Researcher: The target is an HPt domain-containing protein from Anaerofustis stercorihominis.

Target sequence: MNGVLNELNENGVDIKSVIERFAGNEGLCTKFILKFVDDKSFNEAKEALNEKDFEKVLVGVHTLKGVSANLGMTDLYKECDNVVIKIRANDHEIEKDMQKIEDEYDRIVNIIKKYK

Starting binder: MDEETLREILRRQIDFNVAGDGPFSSDSIPDEGGNRESLKAFLFEMFKDVADEDILEEVLDELLDEAF

Predicted starting complex, target first:
Amino acid sequence: MNGVLNELNENGVDIKSVIERFAGNEGLCTKFILKFVDDKSFNEAKEALNEKDFEKVLVGVHTLKGVSANLGMTDLYKECDNVVIKIRANDHEIEKDMQKIEDEYDRIVNIIKKYK
Amino acid sequence: MDEETLREILRRQIDFNVAGDGPFSSDSIPDEGGNRESLKAFLFEMFKDVADEDILEEVLDELLDEAF
Repeated sequence: MNGVLNELNENGVDIKSVIERFAGNEGLCTKFILKFVDDKSFNEAKEALNEKDFEKVLVGVHTLKGVSANLGMTDLYKECDNVVIKIRANDHEIEKDMQKIEDEYDRIVNIIKKYK
Repeated sequence: MDEETLREILRRQIDFNVAGDGPFSSDSIPDEGGNRESLKAFLFEMFKDVADEDILEEVLDELLDEAF
């Protein structure tokens, strides 16, 4: 397991399941992991929240949910899912939930950036 | 990436994403084209830099037709 995959695995990311879904191709896993820092979904969701455009928040957070799930970022996926559930139920009191997403997003991105 | 390797990986990705607790299961938000088209767009965007785009689209359509 290479450096970034090993560090993420030690920090709560389910890297072994990700490698299995890529048929054992660790190089490909590394490529998608490194590409994660370029994902714009969360920044777009944060801007939409400032504008109170909750349908646009939903689009961005749902996209981040999909990406995080596929990259084994289980805690990030669950925090995204909490926001998706709330918006679908017309509960727009999501500032604390968005902060939880940002905290986990930043934690993961700071690990990945060390290997870019 | 050769087509058979791409097909194996995409089959595993589709199975994961449509599973009961997956992000594209029946509980996911449909986009304008539904869950199939949402998942196709997601996987196409993810894999377009590592596979020939025409082959990627053909394999995705084939596998998603089987899944949906």

Modeller: All the structures and binding outcomes here are computational estimates, and none has been measured.

Researcher: The first mutant has S28P, F42L and F47V. The binder's Ser28 grazes target Arg88, its Phe42 lies against Gly66, Val67 and Asn70, and its Phe47 against Phe22 and Phe32. How does it fare?

Modeller: It ranks lower than the starting design, which remains the parent sequence. Pro28 makes a backbone hydrogen bond to Arg88, but Leu42 trades Gly66 for Phe32, and Val47 only brushes target Leu28. Binder Asp49 also loses its salt bridge to target Lys35. Shrinking both aromatic side chains may loosen the packing.

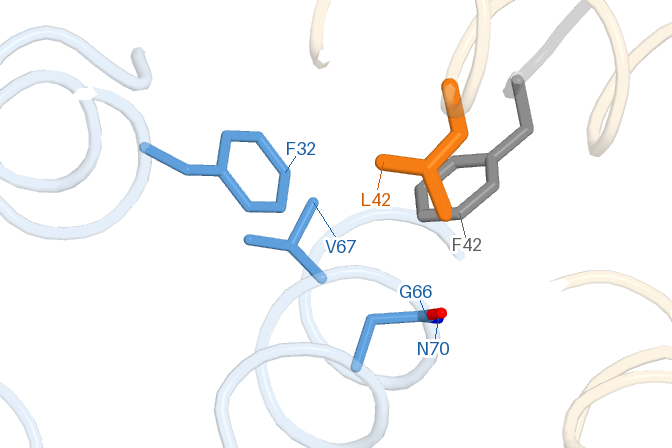
F42L beside target Phe32, Gly66, Val67 and Asn70, with the old side chain gray, the new one orange and the target's residues blue. Only one of the repeated predictions is pictured each time, with dashes for its possible hydrogen bonds; the text counts only contacts that most of the models share.

Researcher: What about R12Q, F16I and D49H? Binder Arg12 hydrogen-bonds to target Glu20's backbone and touches Arg21 and Ala23. Binder Phe16 rests on Arg21, Ala69 and Asn70, and Asp49 pairs with Lys35.

Modeller: This is a far poorer predicted binder, with no reliable placement on the target. Losing both charges and an aromatic ring may remove too much support, though I cannot separate their effects.

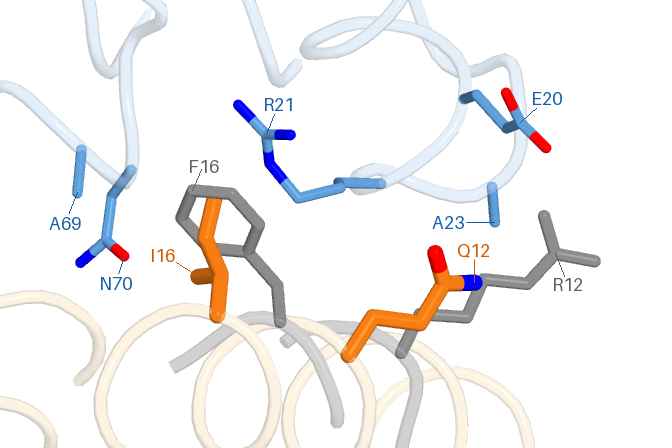
F16I and R12Q with target Glu20, Arg21, Ala23, Ala69 and Asn70.

Researcher: Take I9V, S28D and V50F. Binder Ile9 touches target Phe22, Ser28 skims Arg88, and Val50 sits against the target's Leu28, Lys31 and Phe32.

Modeller: The calculation favors this mutant, so it becomes the parent sequence. Val9 keeps Phe22. Asp28 forms salt bridges with target Lys65 and Arg88 and hydrogen-bonds to His62, despite the nearby negative charge of target Asp81. Phe50 covers Lys31, Phe32 and Lys35. Charge pairing and broader packing could both contribute, since lysine's long carbon chain makes a good surface for a ring.

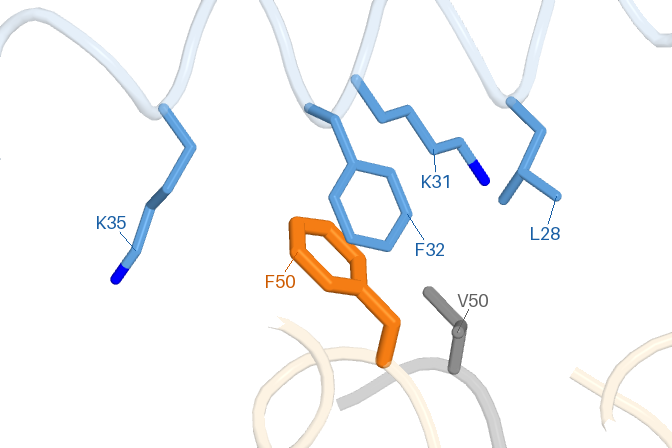
V50F with target Leu28, Lys31, Phe32 and Lys35.

Researcher: How do R12D, F16E and F42E do? In the binder, Arg12 meets target Glu20, Arg21 and Ala23, Phe16 meets Arg21, Ala69 and Asn70, and Phe42 meets Gly66, Val67 and Asn70.

Modeller: They are predicted to diminish binding sharply, and no dependable complex emerges. Carboxylates are costly to strip of water, so they probably suit the largely uncharged surface under those rings badly.

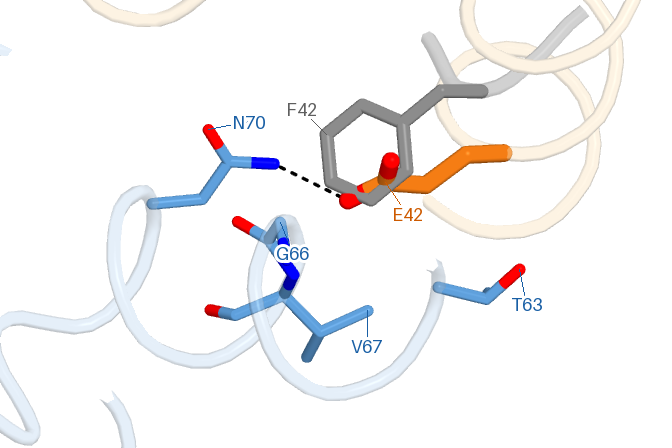
F42E with target Thr63, Gly66, Val67 and Asn70.

Researcher: And M1F, E8W and F42L? Binder Met1 touches target Leu28 and Phe32, Glu8 touches Ala23, and Phe42 spans Gly66, Val67 and Asn70.

Modeller: That mutant is far inferior by the score. Phe1 keeps only Leu28, Trp8 stays on Ala23, and Leu42 loses Asn70. Binder Arg12 also comes away from the target, perhaps displaced by the bulky tryptophan one helical turn away.

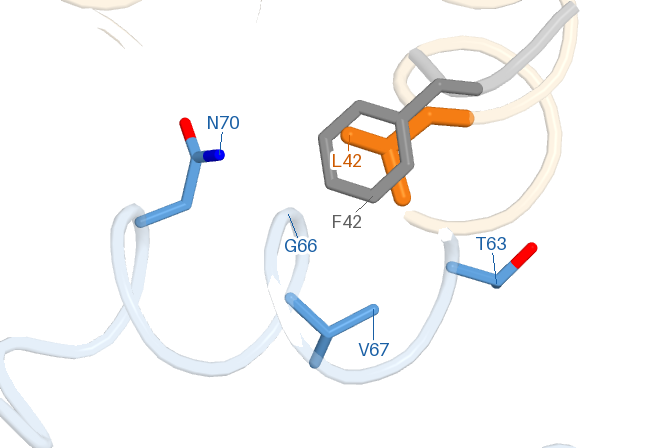
F42L with target Thr63, Gly66, Val67 and Asn70.

Researcher: Next are F16S, N17S and F47M. Binder Phe16 lies on target Arg21, Ala69 and Asn70, Asn17 hydrogen-bonds to Asn70, and Phe47 contacts Phe22 and Phe32.

Modeller: The mutant ranks much lower, and its position on the target is uncertain. Serine cannot fill the space of the Phe16 ring, which is one plausible cause among these replacements.

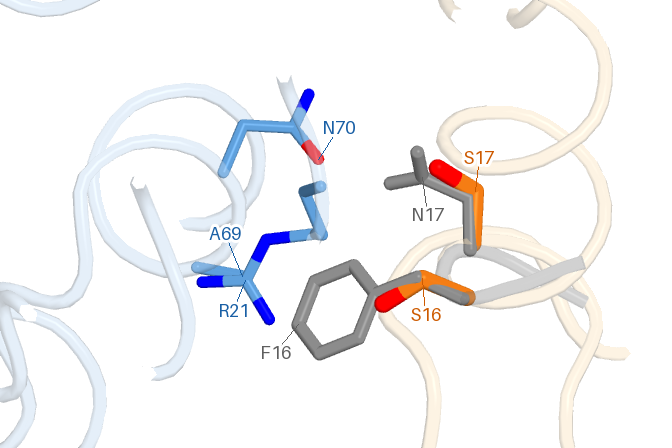
F16S and N17S with target Arg21, Ala69 and Asn70.

Researcher: What happens with R12M, D21Q and F24S? Binder Arg12 bonds to target Glu20's backbone, the backbone of binder Asp21 bonds to Tyr77, and Phe24 leans on His62.

Modeller: The calculation disfavors them. Met12 preserves the packing on target Arg21 and Ala23 but lacks the hydrogen bond. Gln21 and Ser24 make no lasting contact, and binder Phe16 slips off Ala69 and Asn70. A less well anchored binder loop may be part of the cost.

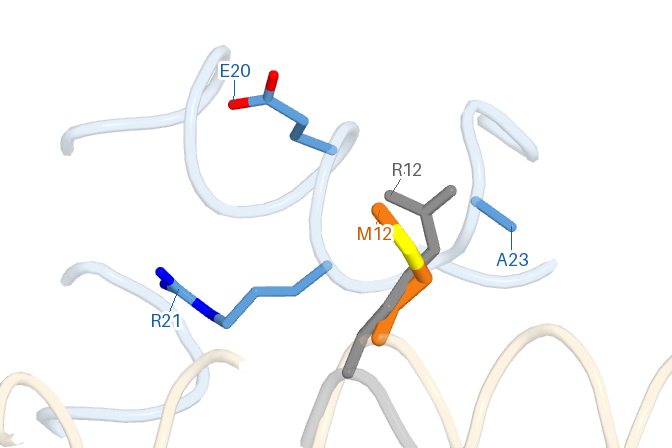
R12M with target Glu20, Arg21 and Ala23.

Researcher: Consider F16Y, P23Y and F50L. Binder Phe16 covers target Arg21, Ala69 and Asn70. Pro23 sits on Gly66 and Ala69, with a backbone bond to His62, and Phe50 covers Lys31, Phe32 and Lys35.

Modeller: Together they give a poorer predicted binder. Tyr16 adds a hydrogen bond to Ala69's backbone, and Tyr23 adds one to His62. However, Tyr23 leaves Ala69, Leu50 retains only Phe32, and binder Asn17 loses its bond to Asn70. The new bonds apparently fail to repay those losses.

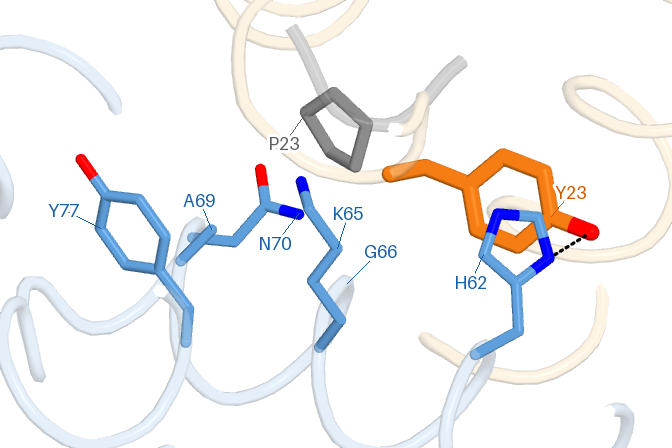
P23Y with target His62, Lys65, Gly66, Ala69, Asn70 and Tyr77.

Researcher: What does F16Q do alone, where the binder's ring touches target Arg21, Ala69 and Asn70?

Modeller: It ranks lower. Gln16 still reaches Arg21 and Ala69 but misses Asn70. This single replacement suggests that a broad, nonpolar ring fits the site better than a flexible amide.

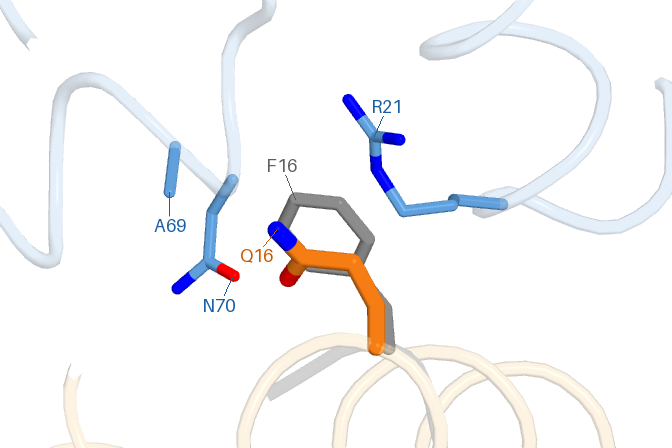
F16Q with target Arg21, Ala69 and Asn70.

Researcher: And E8S, at the binder glutamate that rests on target Ala23?

Modeller: The score is about level, and the parent sequence stays. Ser8 hardly reaches Ala23, so that contact probably contributes little.

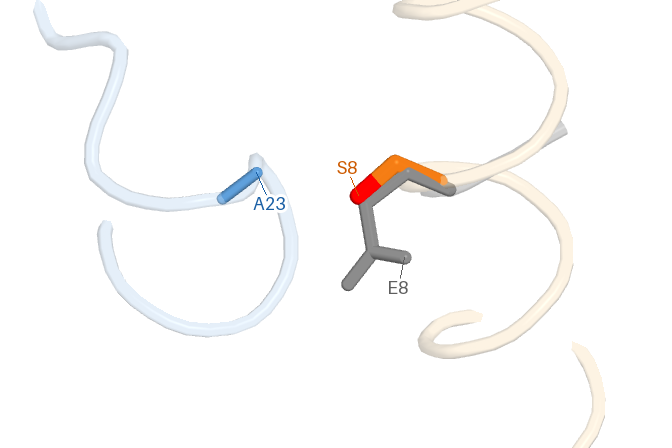
E8S with target Ala23.

Researcher: Now Q13L, D28S and F50V. Binder Gln13 only grazes target Arg21, Phe22 and Asn70. Asp28 engages His62, Lys65 and Arg88, while Phe50 lies over Lys31, Phe32 and Lys35.

Modeller: Predicted binding is essentially unchanged, so none is carried forward. Leu13 settles against Arg21 and Phe22. Ser28 keeps just a backbone bond to Arg88, and Val50 touches only Lys31. Gains and losses may be cancelling.

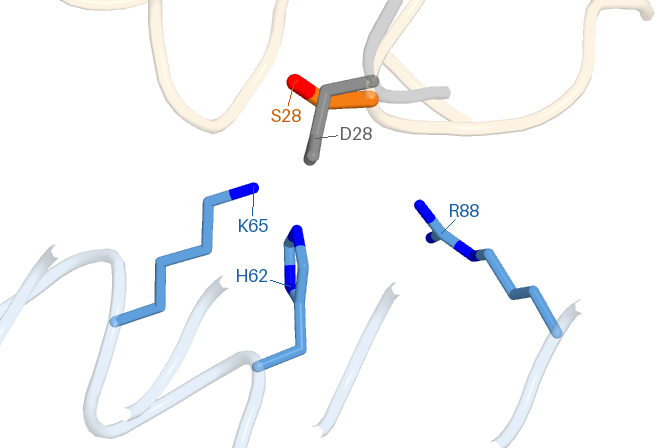
D28S with target His62, Lys65 and Arg88.

Researcher: What about Q13L by itself, replacing that glutamine loosely placed near target Arg21, Phe22 and Asn70?

Modeller: It is predicted to boost binding and joins the parent sequence. Leu13 presses against Arg21, probably burying nonpolar surface more effectively than glutamine, although binder Met46 loses target Asn70 and Phe47 loses Phe22. The comparison also implies that D28S and F50V jointly offset this gain in the previous mutant.

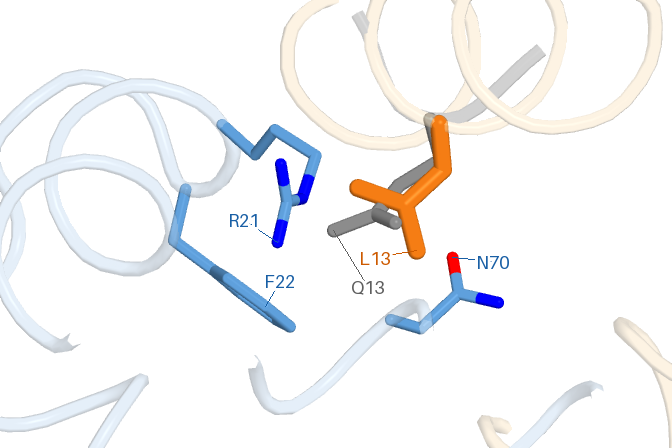
Q13L with target Arg21, Phe22 and Asn70.

Researcher: Binder Asp27 has no stable contact with the target. Does D27S matter?

Modeller: It ranks about the same and is not adopted. Ser27 makes no stable contact either. The value of neighboring Asp28 therefore seems more likely to lie in specific partners than in general negative charge.

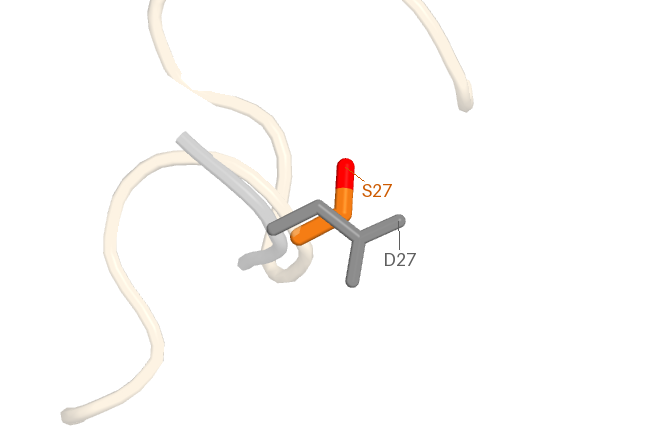
D27S, with no target residue close enough to be drawn.

Researcher: How about F47Y, where the binder's ring now rests on target Phe32?

Modeller: The calculation strongly disfavors it. Tyr47 still touches Phe32, so the contacts do not explain the drop. A hydroxyl at the ring's tip may be crowded or lack a partner in these nonpolar surroundings.

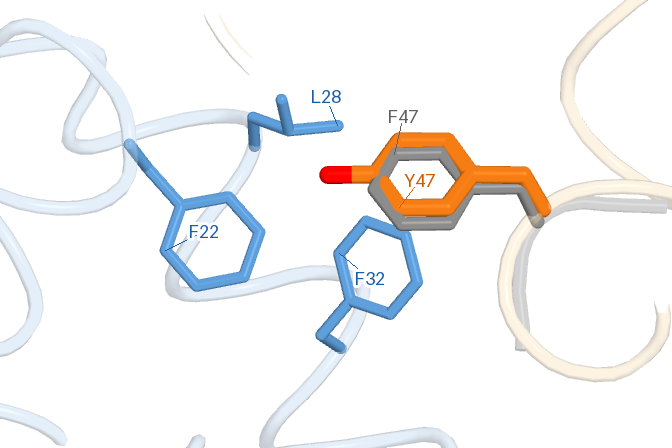
F47Y with target Phe22, Leu28 and Phe32.

Researcher: Then F16V, F24K and I29V. Binder Phe16 contacts target Arg21, Ala69 and Asn70, and both Phe24 and Ile29 lean on His62.

Modeller: This mutant is a much poorer predicted binder. It shifts on the target, and although Val16 keeps the same neighbors, Lys24 and Val29 both leave His62. Binder Arg12 loses Glu20 and Ala23 too. Reduced nonpolar bulk at these sites may let the binder slide.

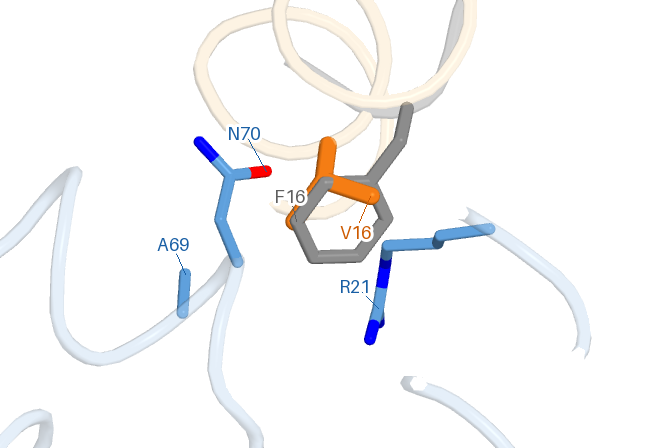
F16V with target Arg21, Ala69 and Asn70.

Researcher: What of L13M, N35R and K40R? Binder Leu13 touches target Arg21, while binder Asn35 and Lys40 have no steady partners on the target.

Modeller: The mutant is superior by the score, and all three replacements enter the parent sequence. Met13 lies against target Phe22, and binder Met46 gains Asn70 and Leu71, though Ile29 leaves His62. Flexible methionine may fit well against the aromatic ring. Neither arginine holds a target contact, but indirect effects from them cannot be excluded.

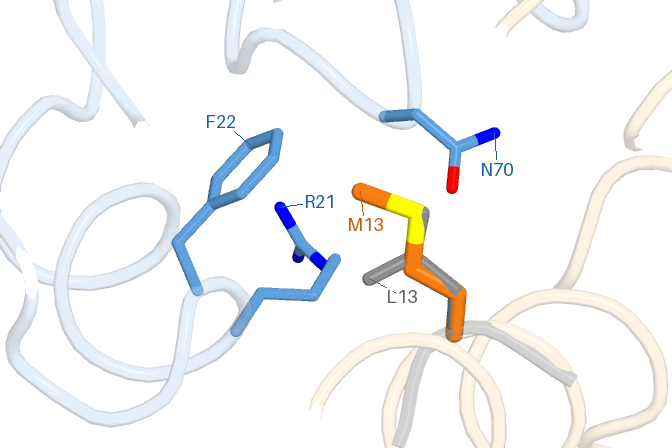
L13M with target Arg21, Phe22 and Asn70.

Researcher: How do R12F, F24L and F47A compare? Binder Arg12 lies along target Arg21 and Ala23, Phe24 on His62, and Phe47 on Phe32.

Modeller: They rank far lower, with no trustworthy bound arrangement. Alanine may leave a cavity beside Phe32, but with separate parts of the interface altered at once, the cause is unresolved.

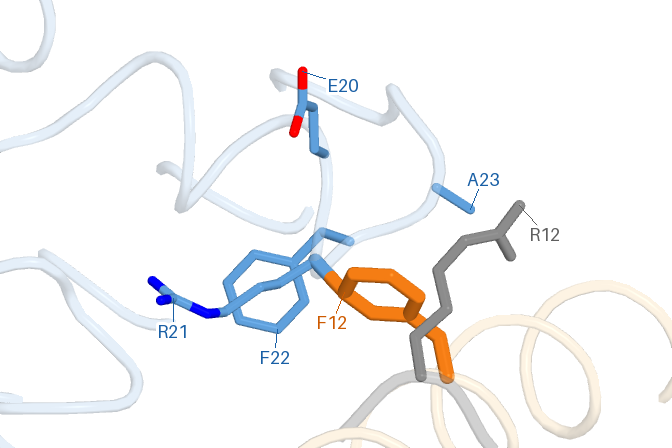
R12F with target Glu20, Arg21, Phe22 and Ala23.

Researcher: And V9L, N17S and F47T? Binder Val9 touches target Phe22, Asn17 hydrogen-bonds to Asn70, and Phe47 touches Phe32.

Modeller: The calculation has no clear preference, so the parent sequence stands. Leu9 reaches both Phe22 and Phe32, Ser17 maintains the Asn70 bond, and Thr47 still meets Phe32. The longer leucine may compensate for the missing ring. Evidently position 47 can do without an aromatic residue, and can carry a hydroxyl, in this combination.

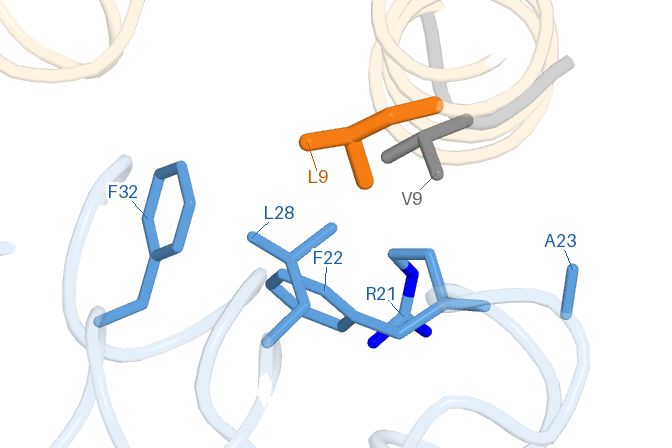
V9L with target Arg21, Phe22, Ala23, Leu28 and Phe32.

Researcher: What about F42Y, M46L and D49V? Binder Phe42 covers target Gly66, Val67 and Asn70, Met46 reaches Phe32, Asn70 and Leu71, and Asp49 pairs with Lys35.

Modeller: They are predicted to diminish binding greatly. Tyr42 adds hydrogen bonds to Asn70 and Gly66's backbone, but Leu46 keeps only Phe32, and Val49 touches Lys35 without a salt bridge. Binder Pro23 also loses its backbone bond to His62. The lost reach and charge pairing may outweigh the added bonds.

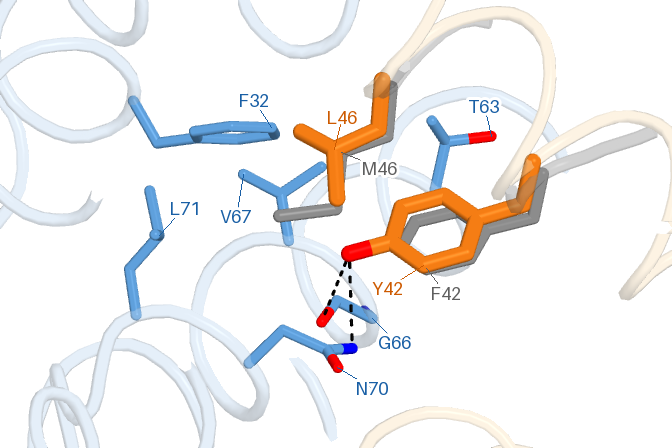
F42Y and M46L with target Phe32, Thr63, Gly66, Val67, Asn70 and Leu71.

Researcher: Which design is best overall?

Modeller: The one carrying I9V, Q13M, S28D, N35R, K40R and V50F relative to the start. It is a far better predicted binder, with a confidently modelled interface.

Final binder: MDEETLREVLRRMIDFNVAGDGPFSSDDIPDEGGRRESLRAFLFEMFKDFADEDILEEVLDELLDEAF

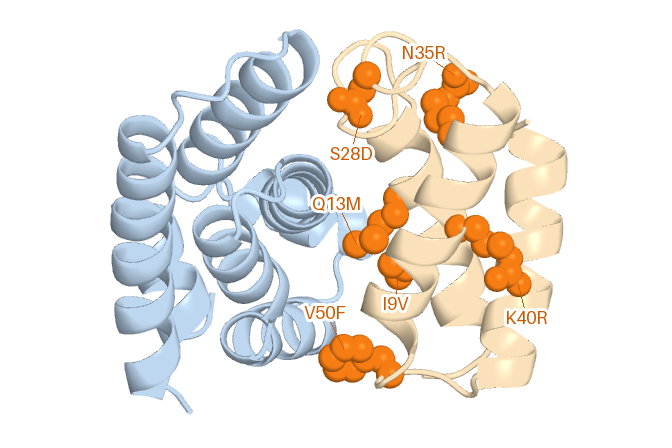
The whole final complex, with the target pale blue, the binder pale orange and the side chains that differ from the start as orange spheres.

Researcher: So what does this target want from a binder?

Modeller: The predictions favor nonpolar cover for target Phe22 and Phe32, supplied by binder Val9, Met13, Met46, Phe47 and Phe50. Leucine outranks glutamine at position 13, and methionine does well there alongside other replacements. They also favor phenylalanine at binder positions 16 and 42, against the target stretch from Gly66 to Asn70, with the clearest evidence at 16.

Around that core, the favored design places Asp28 by target Lys65 and Arg88, Asp49 by Lys35, and a hydrogen-bonding side chain at 17 by Asn70. Binder Arg12 lies along Arg21 and Ala23, while Pro23 and Phe24 hold the loop near His62. Support for these comes mostly from combined replacements. Binder positions 8 and 27 tolerate serine.

The predictions argue against tyrosine at 47, glutamine at 16, and combinations that put small or charged residues in place of the rings at 16, 24 and 42. They also argue against gaining hydrogen bonds at the expense of existing packing.